# Shaping a minibinder interface against a PadR family regulator

The target was a PadR family transcriptional regulator from the Terrabacteria group, possibly a single domain of it: MESRYEKKIYLSFLSIHILYHASIDPIYGSWMIEELQHHGYQVGPSHIYPLLKEMVDEGLLVCIENSDSGRMRKYYSITDKGIGLFQQLNEKITELSHEIHQKKIGGQHE

The starting design was a 91-residue minibinder: SPPSPSMRAALDKAMLALKEAILAGEKNLSTEEMLRALRRKPSGELGDPDPNPTFKLNSDQLAVAKIFRRFKYLGKSLQEVYDYLKKIRNQ

Backbone model:
Amino acid sequence: MESRYEKKIYLSFLSIHILYHASIDPIYGSWMIEELQHHGYQVGPSHIYPLLKEMVDEGLLVCIENSDSGRMRKYYSITDKGIGLFQQLNEKITELSHEIHQKKIGGQHE
Amino acid sequence: SPPSPSMRAALDKAMLALKEAILAGEKNLSTEEMLRALRRKPSGELGDPDPNPTFKLNSDQLAVAKIFRRFKYLGKSLQEVYDYLKKIRNQ
């Protein structure tokens, strides 16, 4: 199983994925689960729905319910606060990725 | 083909909010402000009290909210969003 520290890191990556996709279009829970599984994460409803709720509680997302035709599906859209956080994180991700790939690619001199 | 009456109503609410923001000199409109506008009743009644985390929308209102979110993602101005919605409205 994973350590408490590994789980913390893992959940952070899941949260970043959620912010990114919500920044493009409103998302819904089952869609997000499938998207993350496509990226190789071993996740399900017990991981994703608590994260979505927490992100709404923190003001990073807003919840939208579609009440038409008797079907109830919850959509999550990013807020301005969520966009701000994602942009800051994306800068850090880009910096780290560049450092890692430069070392892998360069090996010696690049 | 012209939009349904429900879609026209949703477009009218979004366009009103955008026009109000433009006339006020605003450069931005938050997602929450747009969602509140889409729920606004003809009497001016707001759909959400102070900080309601959940917005209940019909499918046409949700479609307009998705258009707005996408245009914000693409960095479009309020005028650009308004003009696009007006084009759909007047089909």

The site centered on the target's strand residues Val62 to Asn66, Tyr75, Ser77 and Ile78. Around them lay its helix and loop residues Ser23 to Pro26, Ser67, Asp68, Thr79, Asp80 and Ile83. The binder faced this surface with its second and third helices and a short strand.

All structures and binding effects described here were predicted by computation, and none was measured. Each step made replacements in the parent, the best binder up to that point, and was judged against it.

## The strand and its surroundings

Step 1 made the replacement P53D at a loop proline that grazed target Cys63. The predicted effect was positive, and Asp53 was carried forward. Binder Lys56 gained contact with target Glu65, and binder Lys66 with target Tyr75. Asp53 itself sat near the like charge of target Asp57, so its own contacts did not explain the gain.

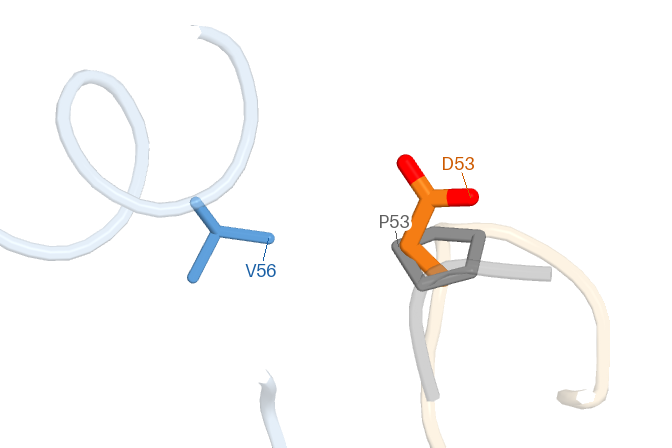
P53D is shown near target Val56, with the old side chain gray, the new one orange and the target blue. Here and below, any dashes link polar atoms that lie close in one sampled model; the text counts only contacts that most of the models share.

Step 2 combined E32L and F55S. Binder Glu32, in the second helix, lay against target Val62 and Thr79. Binder Phe55, in the strand, touched the same valine and made backbone hydrogen bonds with target Cys63 and Glu65. The pair was predicted to weaken binding greatly and was dropped. The variant could not be placed reliably on the target, perhaps because serine left the strand without nonpolar support.

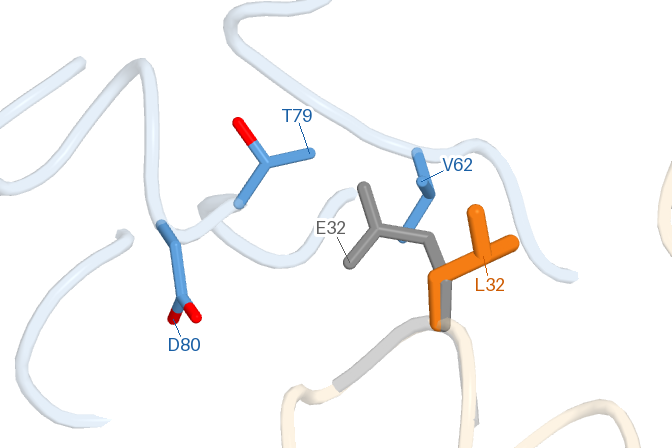
E32L is overlaid on the parent's pose beside target Val62, Thr79 and Asp80.

In step 3, S30R replaced a loop serine that just reached target Asp80. This was expected to hurt severely, and the parent stayed. No dependable binding geometry emerged, leaving the cause unclear, although arginine near an acid might have looked attractive.

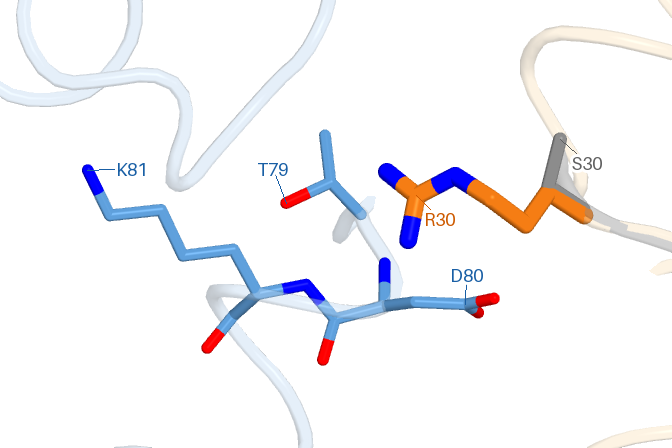
S30R is overlaid on the parent's pose near target Thr79, Asp80 and Lys81.

Step 4 paired N52V, at a loop residue that brushed target Val56, with L62F, at a third-helix leucine resting on target Tyr75. The predicted effect was negative, and neither was kept. Binder Val52 made no lasting contact, while Phe62 spread across target Pro26, Ile64 and Tyr75. The lysine contacts gained in step 1 disappeared, so the larger ring may have disturbed the surrounding fit.

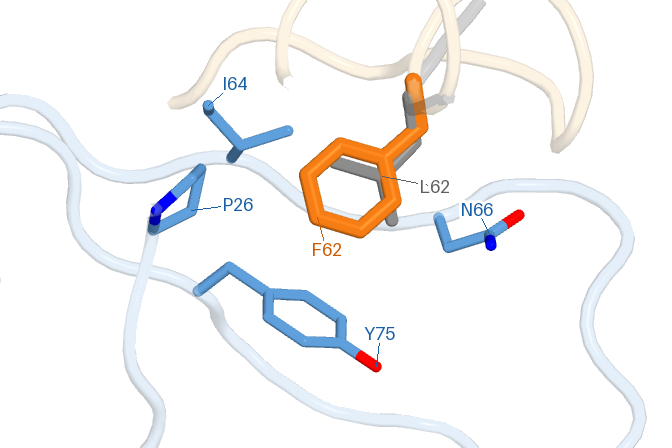
L62F appears among target Pro26, Ile64, Asn66 and Tyr75.

Step 5 introduced L35F and L57M. Binder Leu35, in the second helix, touched target Val62 and Ile64. Binder Leu57, in the strand, met that isoleucine and paired its backbone with target Glu65 and Ser67. The replacements were predicted to weaken binding and were set aside. Phe35 additionally reached target Ser77, but Met57 traded its bonding to target Ser67 for Asn66, and binder Thr31 lost its hydrogen bond to target Ile78. The new shapes may have shifted both helix and strand.

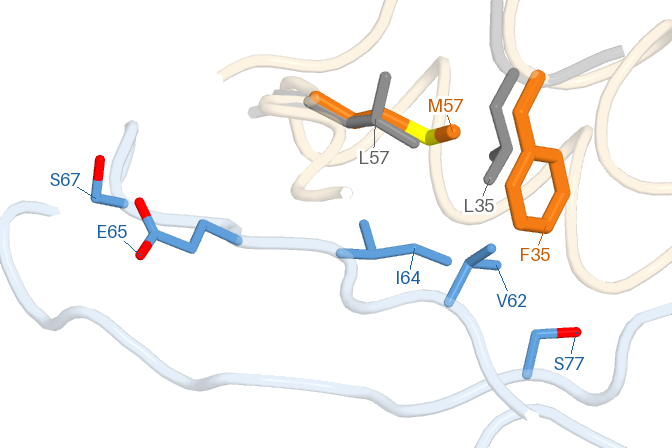
L35F and L57M are drawn with target Val62, Ile64, Glu65, Ser67 and Ser77.

## The helices beside the strand

Step 6 made A65H and R69M in the third helix. Binder Ala65 had no consistent partner, whereas Arg69 hydrogen-bonded to the backbone of target Ser23 and lay along target Asp25 and Pro26. Together the replacements were expected to help, and both entered the parent. His65 touched target Ile64 and hydrogen-bonded to target Ser77, while Met69 settled against target Ile78. Binder Asn28 and Thr31 also gained hydrogen bonds to target Asp80. Closer coverage of the target's strands was a plausible reason, though neither replacement was tested alone.

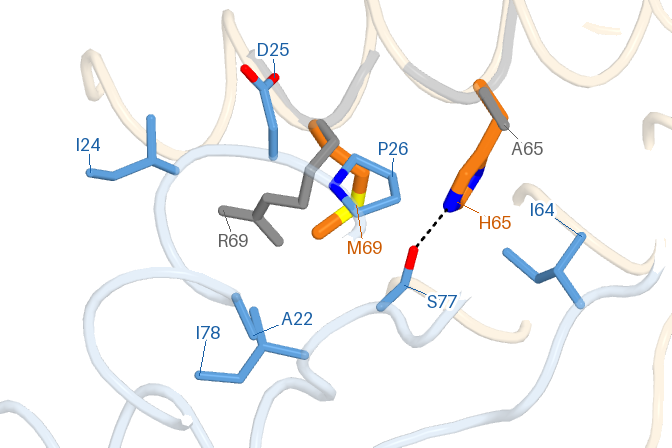
A65H and R69M are shown with target Asp25, Pro26, Ile64, Ser77 and Ile78.

Step 7 tried N28L and S59R. Binder Asn28 hydrogen-bonded from its loop to target Asp80, and Ser59, in the binder's third helix, to target Asn66 and Asp68. Predicted binding was essentially unchanged, so the parent remained. Those side-chain bonds vanished, but Arg59 still touched target Asp68 and kept a backbone bond to it. The lost bonds may have offered little advantage over bonds to water.

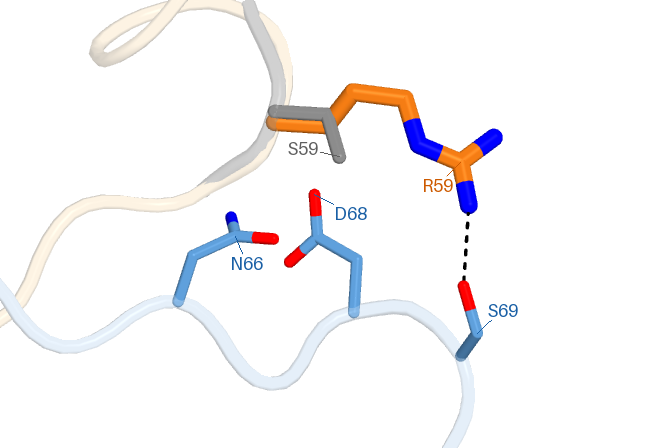
S59R appears beside target Asn66, Asp68 and Ser69.

In step 8, L57Q and H65V altered residues that both contacted target Ile64. Leu57 also paired with the backbone of target Glu65, and His65 bonded to target Ser77. The predicted effect was strongly negative, and the pair was discarded. No trustworthy arrangement of the complex was found. Placing polar glutamine against isoleucine while removing histidine's hydrogen bond may have undermined the center of the interface.

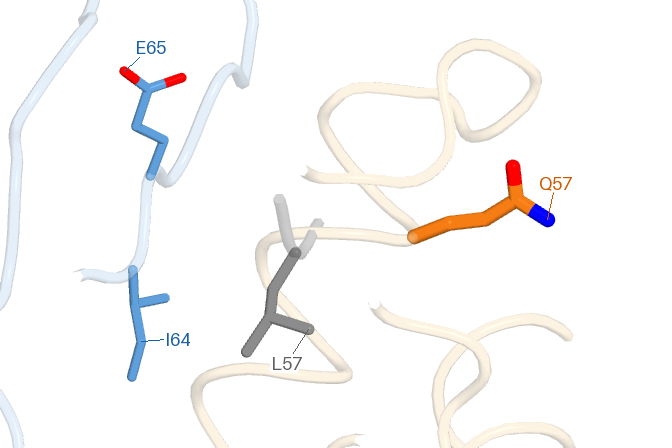
L57Q is overlaid on the parent's pose beside target Ile64 and Glu65.

Step 9 joined T31F with F55L. Binder Thr31, in the second helix, hydrogen-bonded to the backbone of target Ile78 and, through its own backbone, to target Asp80. Binder Phe55 paired with target Cys63 and Glu65. This variant was predicted to weaken binding sharply and went no further. Leu55 preserved the pairing, but Phe31 lay against target Ile78, Thr79 and Ile83 without the threonine's bonds. Covering a backbone polar group while removing its hydroxyl partner could have been costly, as could losing the ring at binder position 55.

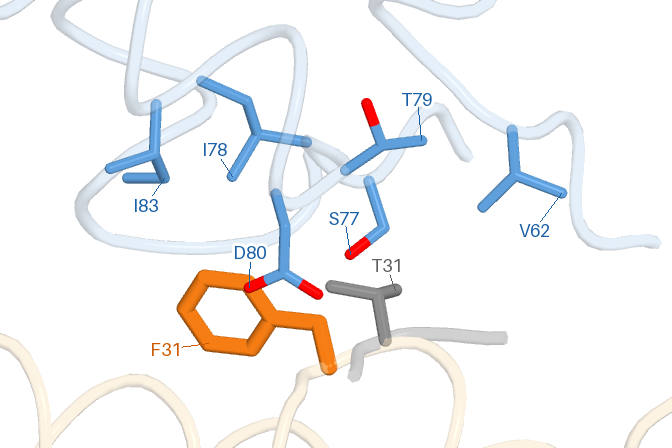
T31F is drawn among target Val62, Ser77, Ile78, Thr79, Asp80 and Ile83.

## The far end of the third helix

Step 10, K72N, replaced a lysine that formed a salt bridge with target Asp80 and leaned on target Ile83. It was expected to hurt, and lysine was retained. Asn72 scarcely reached the isoleucine, and binder Asn28 and Thr31 lost their bonds to the aspartate. A short, neutral side chain apparently supplied neither the reach nor the charge suited to this spot.

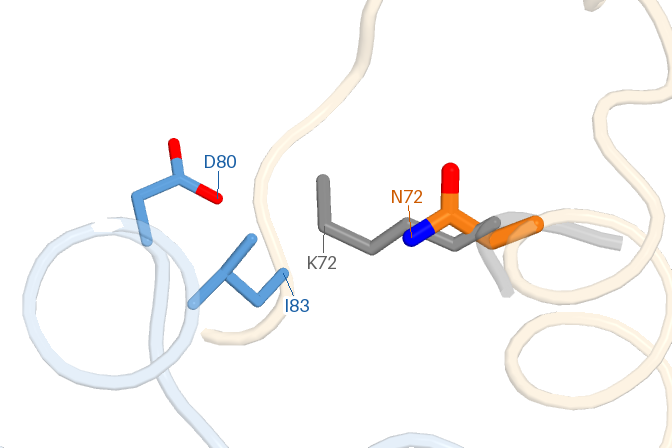
K72N is shown with target Asp80 and Ile83.

Step 11 combined D53G, at the loop residue skimming target Cys63, with Y73H, at a tyrosine lying against target Ser23 and Ile24. The pair was predicted to strengthen binding, and both were carried forward. His73 kept the tyrosine's contacts and added a hydrogen bond to the backbone of target Ser23. Gly53 made only glancing contact, but binder Lys56 formed a salt bridge with target Glu65. The new bonds, relief of charge repulsion in the loop, or both could have accounted for the gain.

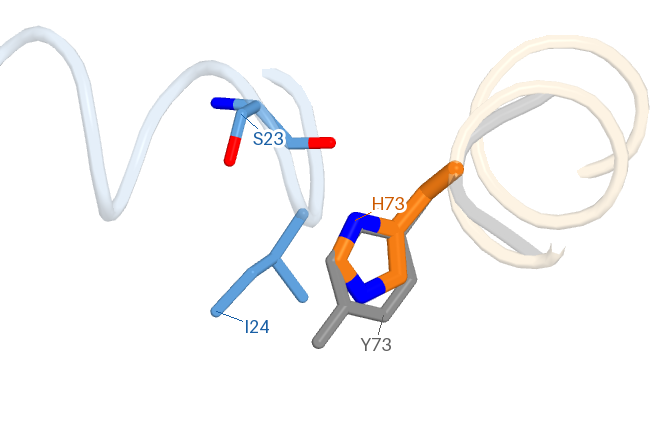
Y73H appears next to target Ser23 and Ile24.

Step 12 made K72F and H73S, changing the lysine at target Asp80 and Ile83 and the histidine at target Ser23 and Ile24. With a negative predicted effect, the variant was dropped. Phe72 still touched target Ile83, and Ser73 target Ile24, but the salt bridge and the histidine's hydrogen bond were gone, as were the neighboring bonds to target Asp80. Surface contact alone seemed a poor substitute.

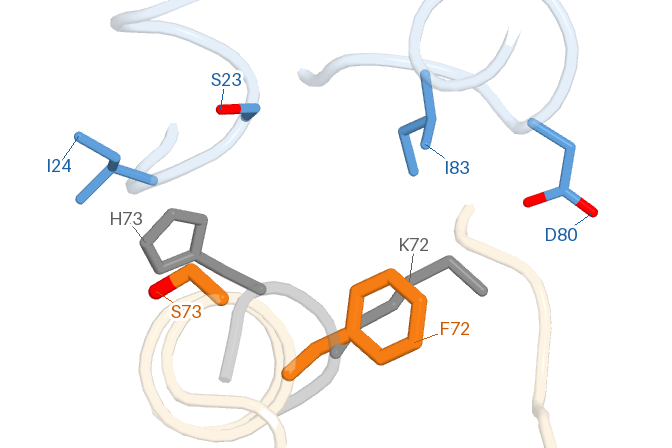
K72F and H73S are drawn with target Ser23, Ile24, Asp80 and Ile83.

## Side chains around the paired strands

In step 13, F55G removed the ring that rested on target Val62, at a position whose backbone paired with target Cys63 and Glu65. It was expected to hurt badly and was not kept. Gly55 held only the pairing with target Glu65, and binder Lys56 lost its salt bridge. Glycine probably cost both nonpolar burial and strand rigidity.

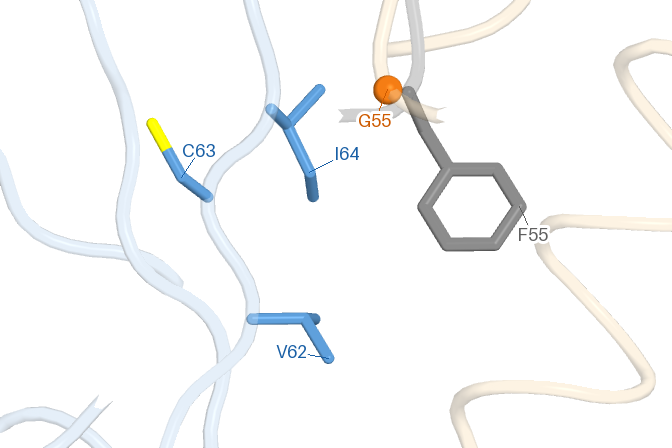
F55G is shown against target Val62, Cys63 and Ile64.

Step 14, F55Y, added a hydroxyl to the same ring over target Val62. The predicted effect was neutral, and phenylalanine stayed. Tyr55 preserved both the valine contact and the backbone pairing, suggesting that the ring did the work and the hydroxyl was merely tolerated.

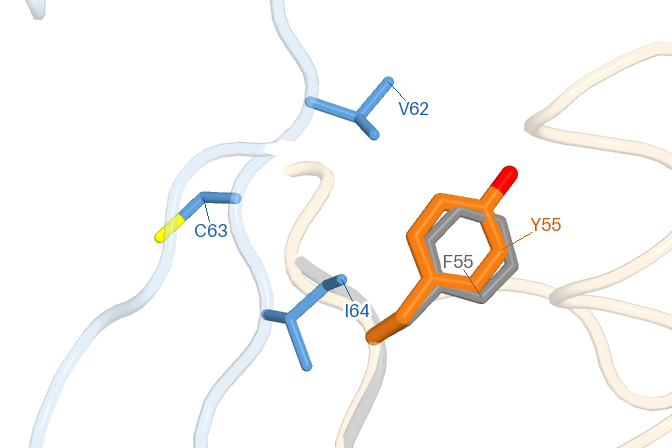
F55Y appears beside target Val62, Cys63 and Ile64.

Step 15 introduced L57R and L62A at the leucines contacting target Ile64 and Tyr75, respectively. They were predicted to weaken binding greatly, so the parent stood. Arg57 maintained the isoleucine contact and strand pairing and added a hydrogen bond to target Asn66, but Ala62 no longer reached the tyrosine. Lost nonpolar contact, or a charge beside a nonpolar patch, may have outweighed the added bond.

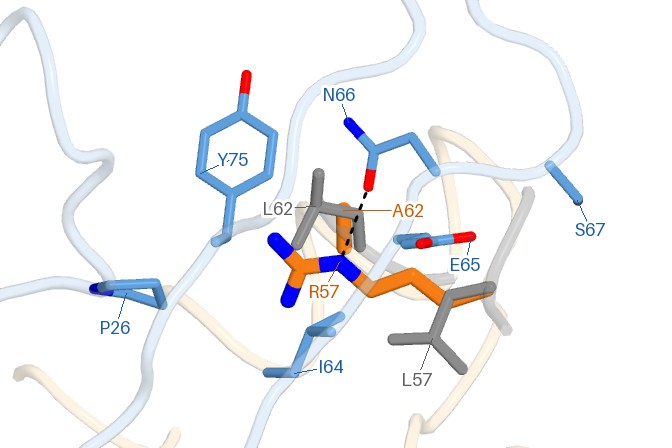
L57R and L62A are drawn with target Pro26, Ile64, Glu65, Asn66, Ser67 and Tyr75.

Step 16 combined F55Y, over target Val62, with K72Y, at the lysine engaging target Asp80 and Ile83. The predicted effect was negative, and neither was adopted. Tyr55 kept the phenylalanine's contacts, while Tyr72 touched the isoleucine and exchanged the salt bridge for a hydrogen bond. Because F55Y alone had been neutral, the missing charge at binder position 72 was the likely cause.

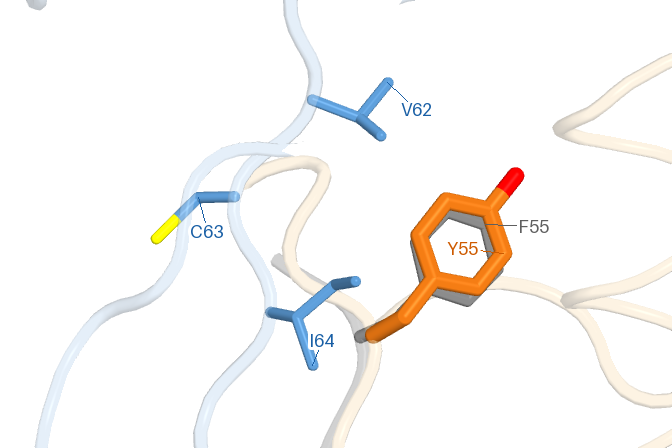
F55Y is shown with target Val62, Cys63 and Ile64.

## The whole interface

The best design came from step 11: SPPSPSMRAALDKAMLALKEAILAGEKNLSTEEMLRALRRKPSGELGDPDPNGTFKLNSDQLAVHKIFMRFKHLGKSLQEVYDYLKKIRNQ

It differed from the start by P53G, A65H, R69M and Y73H, which together were predicted to strengthen binding greatly, and its interface was modelled with confidence.

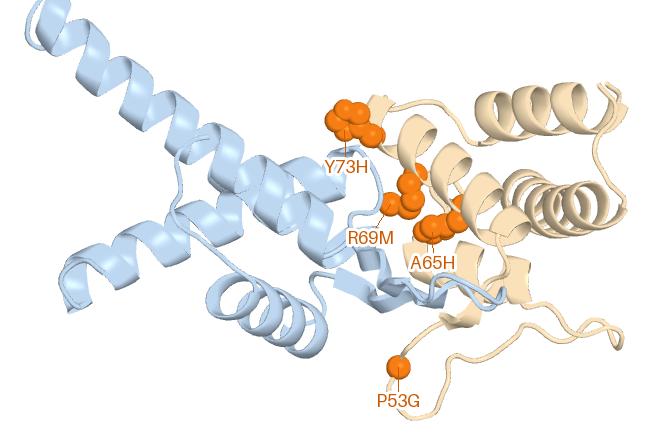
The complete complex shows the target in pale blue and the binder in pale orange, with side chains that differ from the start as orange spheres.

The predictions favored a binder strand paired with target Cys63, Glu65 and Ser67 and supported by nonpolar side chains. On the binder, that meant phenylalanine or tyrosine at 55 and leucines at 35, 57 and 62, covering target Val62, Ile64 and Tyr75. They also favored binder Thr31 bonded to the backbone of target Ile78, and a long, positive Lys72 facing target Asp80. Histidines at binder positions 65 and 73 suited target Ser77 and Ser23, Met69 suited target Ile78, and glycine suited binder position 53. Apart from those at 55 and 72, these preferences rested on paired replacements.

The predictions argued against stripping the ring from binder position 55, removing the charge at 72 or placing arginine at 30. Less directly, they disfavored bulky rings at 31, 35 and 62, alanine at 62, and polar or charged side chains at 57, even where the variant gained new contacts.